Our starting design is a 75-residue minibinder of four strands and a helix, set against a DUF1493 domain-containing protein from Enterobacterales. All structures and binding effects here are computed, not measured, and may be mistaken.

The target: METVSDKEIQAMILKELPLMTSFTLKIQTPDIDSPLQETFEAEDIAEMAQALFRHFGTEHSCFDLAAYYPWKTSGWFSRKPVIQDKPPLTIRMFVASVKAGRWSSG

The starting binder: DLVFKPVYRSSGPAAQGKAFITLKPKEKDGKKIIILRFYYKGIVVELEFEALSEESIKKNVKKAKKYFIKKFILQ

Backbone model:
Amino acid sequence: METVSDKEIQAMILKELPLMTSFTLKIQTPDIDSPLQETFEAEDIAEMAQALFRHFGTEHSCFDLAAYYPWKTSGWFSRKPVIQDKPPLTIRMFVASVKAGRWSSG
Amino acid sequence: DLVFKPVYRSSGPAAQGKAFITLKPKEKDGKKIIILRFYYKGIVVELEFEALSEESIKKNVKKAKKYFIKKFILQ
């Protein structure tokens, strides 16, 4: 009968991730649709996902961070935009998987 | 004195050139620590220090930020 809200799931995701701030020390929260790879190391995501999936009992045999990492970064001297060849990994995807009861990689 | 050992990477956070900081609480040897990471244009620097109080954490972060900016941004 109890239904887990999207806000509850998102709050746990954010709790298990490192705190992000700007250089002016203002706390910044990742947008639900932004690529988490832009902010977090694969290890940080793996630790969050393990805690999240264990807590909610989410089946996750299909969860594989190799599908989402490495995330390319600009070189020291590059002025060109970085074009990613891996799909974004988002908070929305984690929320949807918890609600579905399993990681829905496709 | 802070010891900075930058890592220049072709992958990882800061792909869009945005500068930011992350703080990750962790327990090590029975003490609460903060792992502090600075991200700037493919440079990653990681530091850690004991989490003694909110005031102390802020002071350490500000000190580390001032040094990072001087060493890696203003050069």

The binder's second strand pairs with a target strand, with I21 and L23 making backbone hydrogen bonds to the target's T21 and L19. The binder's A19, I21, F38, K65 and F68 gather around the target's F23. Its R9, K24 and R37 form salt bridges with an acidic patch, the target's E41, D44 and E47. In a binder loop, P13 rests on the target's E38 through E41.

## Trial 1

We begin with Y8->R, S11->K, A15->S and L47->F, and predicted binding is stronger. Y8 has no lasting contact, whereas arginine forms a salt bridge with the target's E41. S15 settles against the target's T73 and gains a backbone hydrogen bond to S74. K11 only grazes the target, and F47 stays clear. The new polar contacts are plausible reasons, though we cannot divide the credit. All four changes carry forward as the running best.

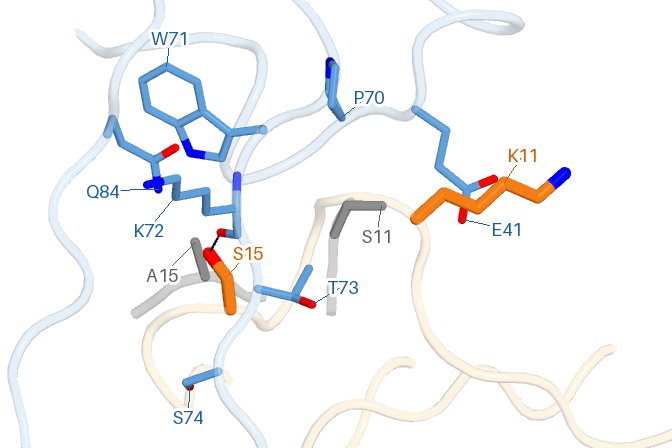
A15->S and S11->K near the target's E41, T73 and S74, with old side chains gray, new ones orange and target residues blue. In every panel, a dashed line is a polar contact in that particular model; some don't hold up in repeat predictions, and the text doesn't count them.

## Trial 2

G12->M, S15->Q, F20->W and F68->I together are disfavored by the calculation. Methionine lies on the target's T39, F40 and E41, just where the binder's P13 loses its hold. Q15 trades contact with the target's T73 and S74 for a hydrogen bond to E38's backbone, while W20 and I68 keep their predecessors' partners. The rearranged loop may be the cost, and we keep the running best.

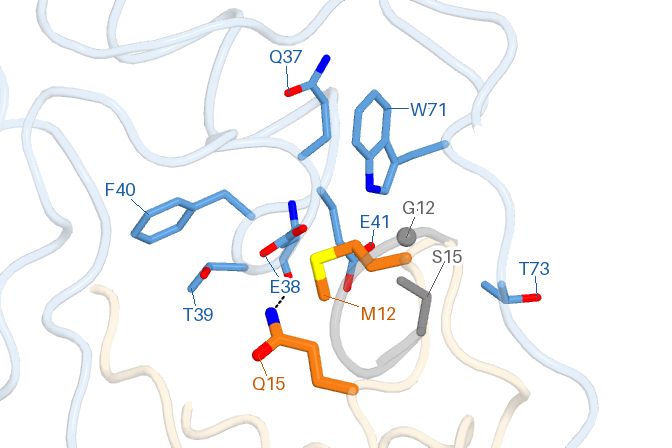
G12->M and S15->Q beside the target's Q37 through E41, W71 and T73.

## Trial 3

The pair A19->P and K65->L is predicted to boost binding. K65 has been hydrogen bonding to the backbone of the target's F23; leucine lies against that residue instead, a natural match for an aromatic ring. Proline keeps alanine's contact with F23 and may stiffen the loop, where the binder's A14 gains a backbone hydrogen bond with the target's E38. Both changes stay.

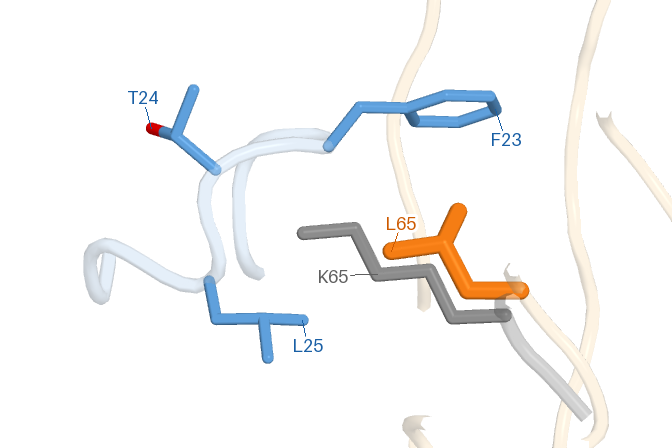
K65->L next to the target's F23, T24 and L25.

## Trial 4

With R9->S and G12->N, predicted binding is weaker. R9 by now only brushes the target, and serine loses even that. Where glycine made glancing contacts, asparagine leans on the target's T39 and hydrogen bonds to its backbone, but the binder's P13 leaves T39, F40 and E41 for T73. That exchange may not pay for itself, and neither change is kept.

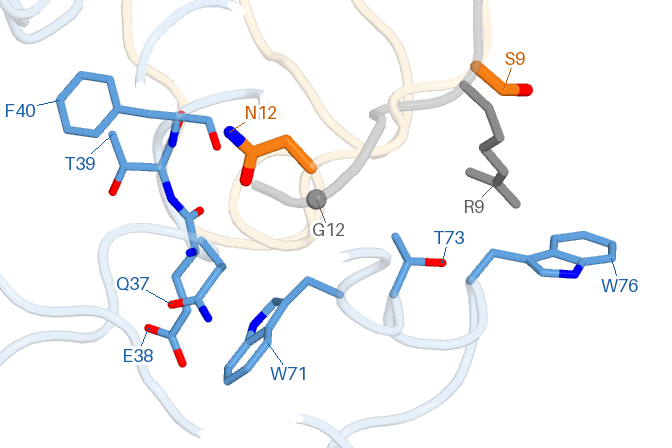
G12->N and R9->S with the target's Q37 through F40, W71, T73 and W76.

## Trial 5

The calculation disfavors G12->N paired with S56->T. Asparagine again bonds to the backbone of the target's T39, and the binder's P13 again loses T39 through E41. Position 56 makes no lasting contact either way, so suspicion falls on the loop, though an effect within the helix is possible. The running best stands.

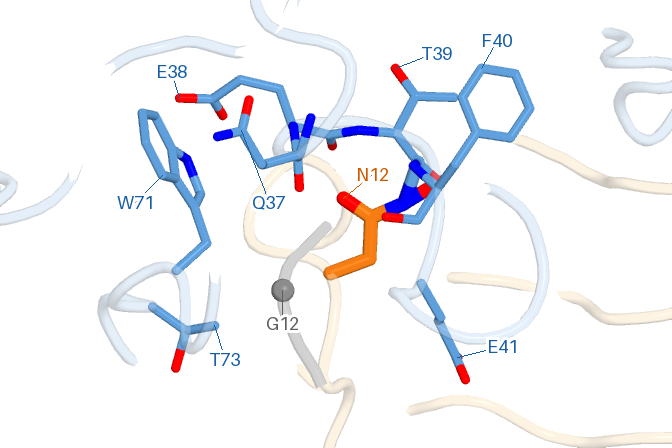
G12->N among the target's Q37 through E41, W71 and T73.

## Trial 6

R8->Y with Q16->A is predicted to be harmful. Restoring tyrosine removes the salt bridge to the target's E41, and the binder's R37 loses its bridge to E41 too. Position 16 touches only lightly before and after. Lost charge pairing is the likelier explanation, so we retain R8 and Q16.

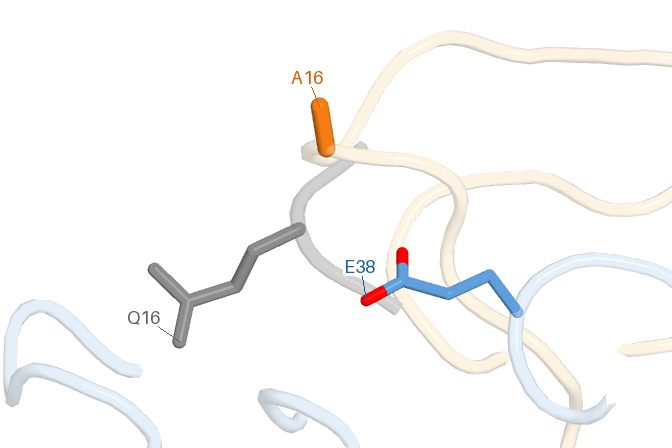
Q16->A near the target's E38, with the old binder overlaid on the new pose.

## Trial 7

Next come S15->L, K24->V, R37->F and V61->L, and predicted binding is far weaker. The calculation cannot place this binder reliably, so we have no new contacts to read. We do know that K24 and R37 were pairing with the target's E41, D44 and E47. Hydrophobic replacements cannot do that, which may explain the drop. We discard all four.

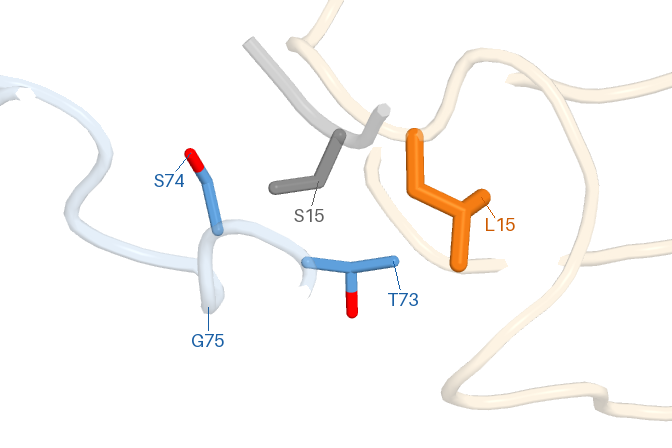
S15->L with the target's T73, S74 and G75.

## Trial 8

I21->V and L65->R are predicted to diminish binding. Valine preserves the backbone pairing with the target's T21, and both new residues touch its F23, with arginine adding a hydrogen bond to that backbone. The contacts show no obvious loss; perhaps a smaller side chain and a charged one cover the ring less well. I21 and L65 remain.

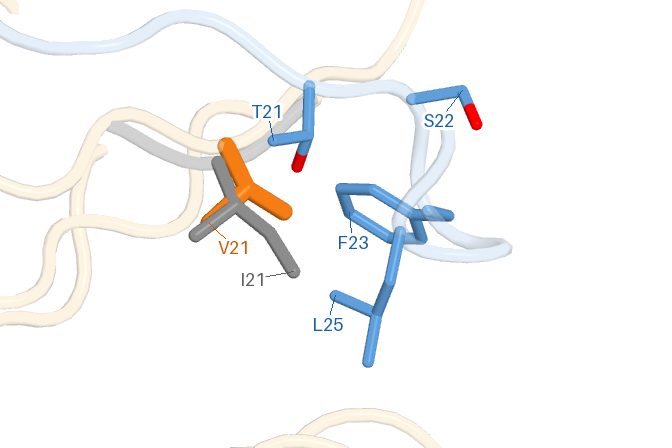
I21->V beside the target's T21, S22, F23 and L25.

## Trial 9

Predicted binding weakens under G12->N, S15->I, Q16->Y and F20->Y. Asparagine now reaches the target's Y69 and the backbone of Q37. Y16 rests on the target's G75, and Y20 adds a hydrogen bond to T39's backbone. However, I15 loses serine's light contacts, and the binder's P13 leaves T39 through E41. The additions apparently fail to compensate, and the set is dropped.

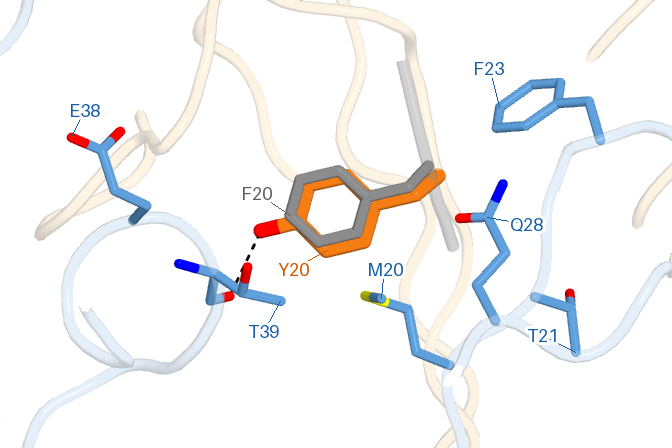
F20->Y near the target's M20, T21, F23 and T39.

## Trial 10

G12->F plus T22->L is disfavored by the calculation. Both turn glancing contacts into close ones: phenylalanine with the target's F40, E41 and Y69, leucine with its P18, M20 and F40. Meanwhile the binder's P13 loses F40 and E41, so the added bulk may crowd out a useful contact. Neither change carries forward.

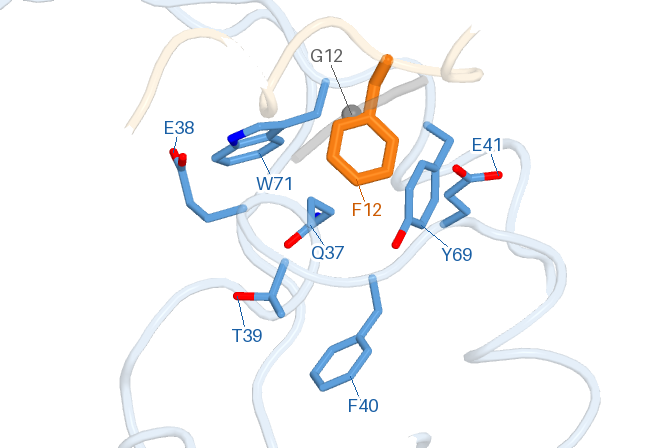
G12->F with the target's Q37 through E41, Y69 and W71.

## Trial 11

P13->T and T22->V are predicted to diminish binding sharply. Threonine keeps the target's T39 through E41 but loses E38, and the binder's R37 loses its salt bridge to E41. Valine moves snugly against the target's P18. These shifts seem small for such a drop; proline's restraint on the loop may matter beyond its contacts. We stay with the running best.

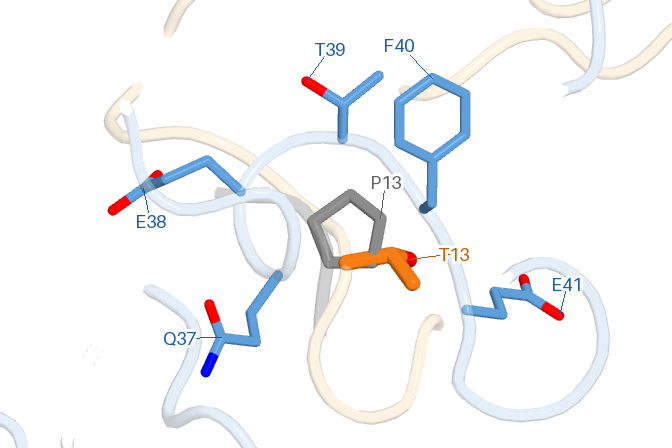
P13->T against the target's Q37 through E41.

## Trial 12

For Q16->E, P19->K, L23->R and L65->I, predicted binding is weaker. E16 still only skims the target, K19 retains the target's F23, and R23 retains the backbone bond to its L19. Isoleucine, however, shifts from the target's F23 to L25, and the binder's A14 loses its bond to E38. Either loss could matter, and none of the changes is kept.

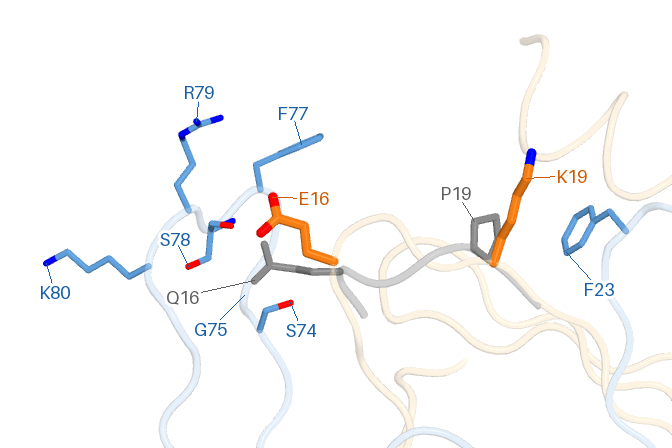
Q16->E and P19->K with the target's F23, S74, S78 and R79.

## Trial 13

The combination P13->N and Y39->N is predicted to be very harmful. N13 gives up the target's E38 through E41 and merely brushes T73 and S74. N39 loses tyrosine's hydrogen bond and packing with the target's E41, and the binder's A14 lets go of E38. Much of the hold on this stretch disappears, which probably explains the result. P13 and Y39 stay.

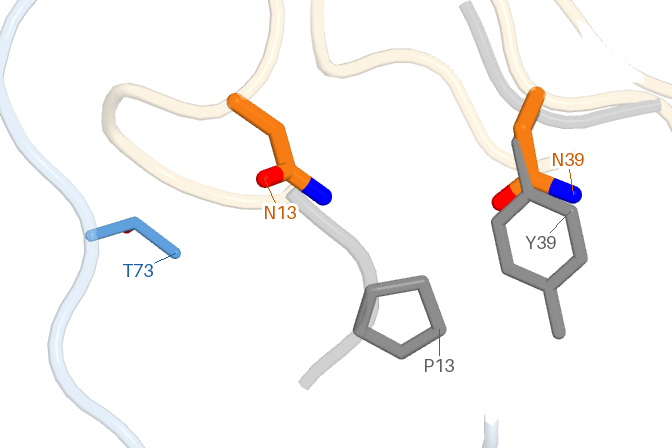
P13->N and Y39->N with the target's T73, the old binder overlaid on the new pose.

## Trial 14

Now P6->S joins G12->N, and predicted binding is stronger. Asparagine hydrogen bonds to the backbones of the target's Q37 and F40 and nestles against E38 and T39. The binder's P13 again leaves T39 through E41, but settles on both W71 and T73, while Q16 bonds to the backbone of the target's S74.

Position 6 has no lasting contact as either residue. Since asparagine fared poorly in other company, serine may help indirectly, perhaps by freeing the strand that leads into the loop. This pair joins the running best.

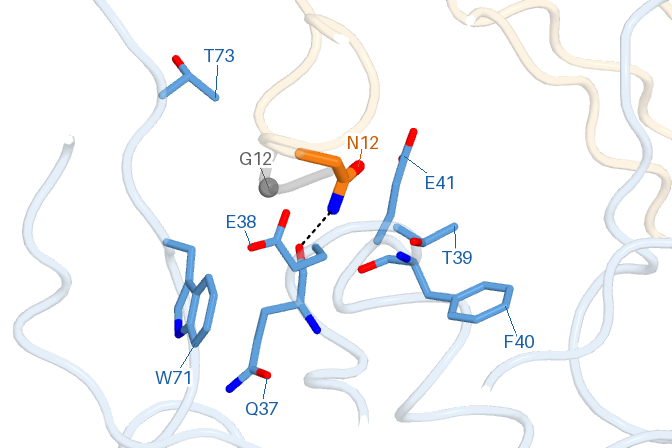
G12->N surrounded by the target's Q37 through E41, W71 and T73.

## Trial 15

The calculation disfavors A14->S with P19->D. Serine loses alanine's packing and backbone bond with the target's E38. The binder's N12 and Q16 also lose their bonds to the target's Q37 and S74. Aspartate still touches the target's F23, though a charge is a poor match for that ring. The loop seems to loosen, and we keep A14 and P19.

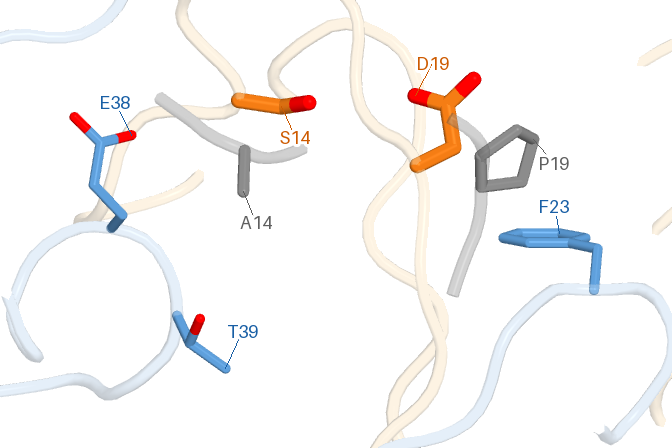
A14->S and P19->D with the target's F23, E38 and T39.

## Trial 16

N12->G and V61->L are predicted to diminish binding. Glycine gives up asparagine's hydrogen bonds, the binder's P13 returns from the target's W71 and T73 to T39 through E41, and Q16 releases the target's S74. Leucine touches the target's L25 just as valine does. This suggests that asparagine contributes when S6 is present, although V61->L could share the blame. The running best is unchanged.

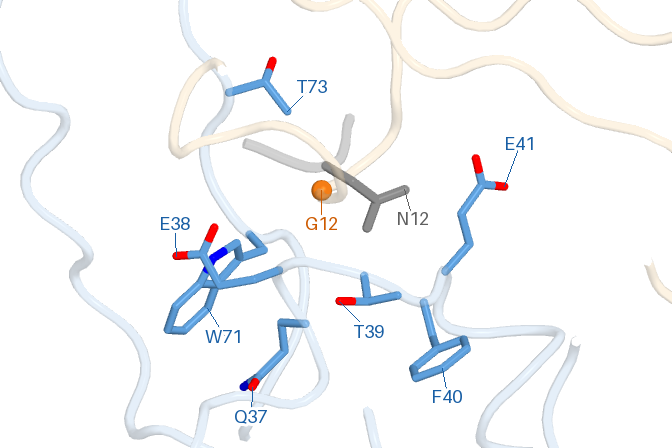
N12->G near the target's Q37 through E41, W71 and T73.

## What this target wants

The best design overall comes from trial 14 and includes the changes from trials 1 and 3. Its interface is modelled with confidence, and its predicted binding is far stronger than the starting design's.

The final binder: DLVFKSVRRSKNPASQGKPFITLKPKEKDGKKIIILRFYYKGIVVEFEFEALSEESIKKNVKKALKYFIKKFILQ

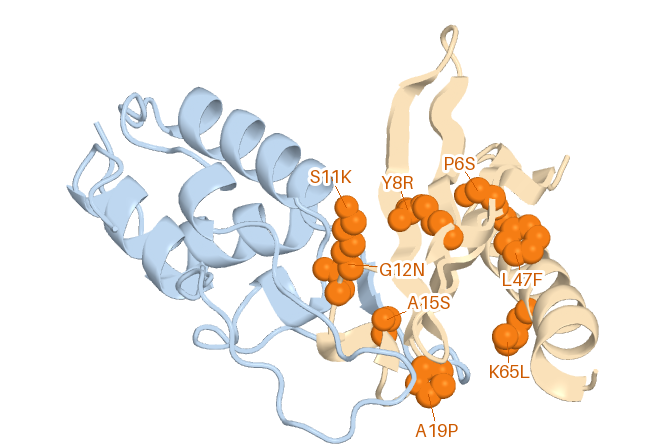
The whole final complex, with the target pale blue, the binder pale orange and side chains that differ from the start as orange spheres.

The predictions favor a binder strand that pairs with the target's L19 and T21, with F20 lying on the target's M20 and T39. Around the target's F23 they favor nonpolar side chains: the binder's P19, I21, F38, L65 and F68, with V61 on the neighboring L25. Facing the target's E41, E43, D44 and E47, they favor positive charges at binder positions 8, 24, 26 and 37, supported by a hydrogen bond from Y39.

In the loop, the preferred set is N12, P13, A14 and Q16, spanning from the target's Q37 through F40 across to W71, T73 and S74. Asparagine is favored only in the design that also has S6.

Because changes always come in groups, what to avoid is an inference. The predictions argue against removing the positive charges, placing new charges beside the target's F23, putting bulky hydrophobic residues at binder position 12 and, especially, replacing the binder's P13.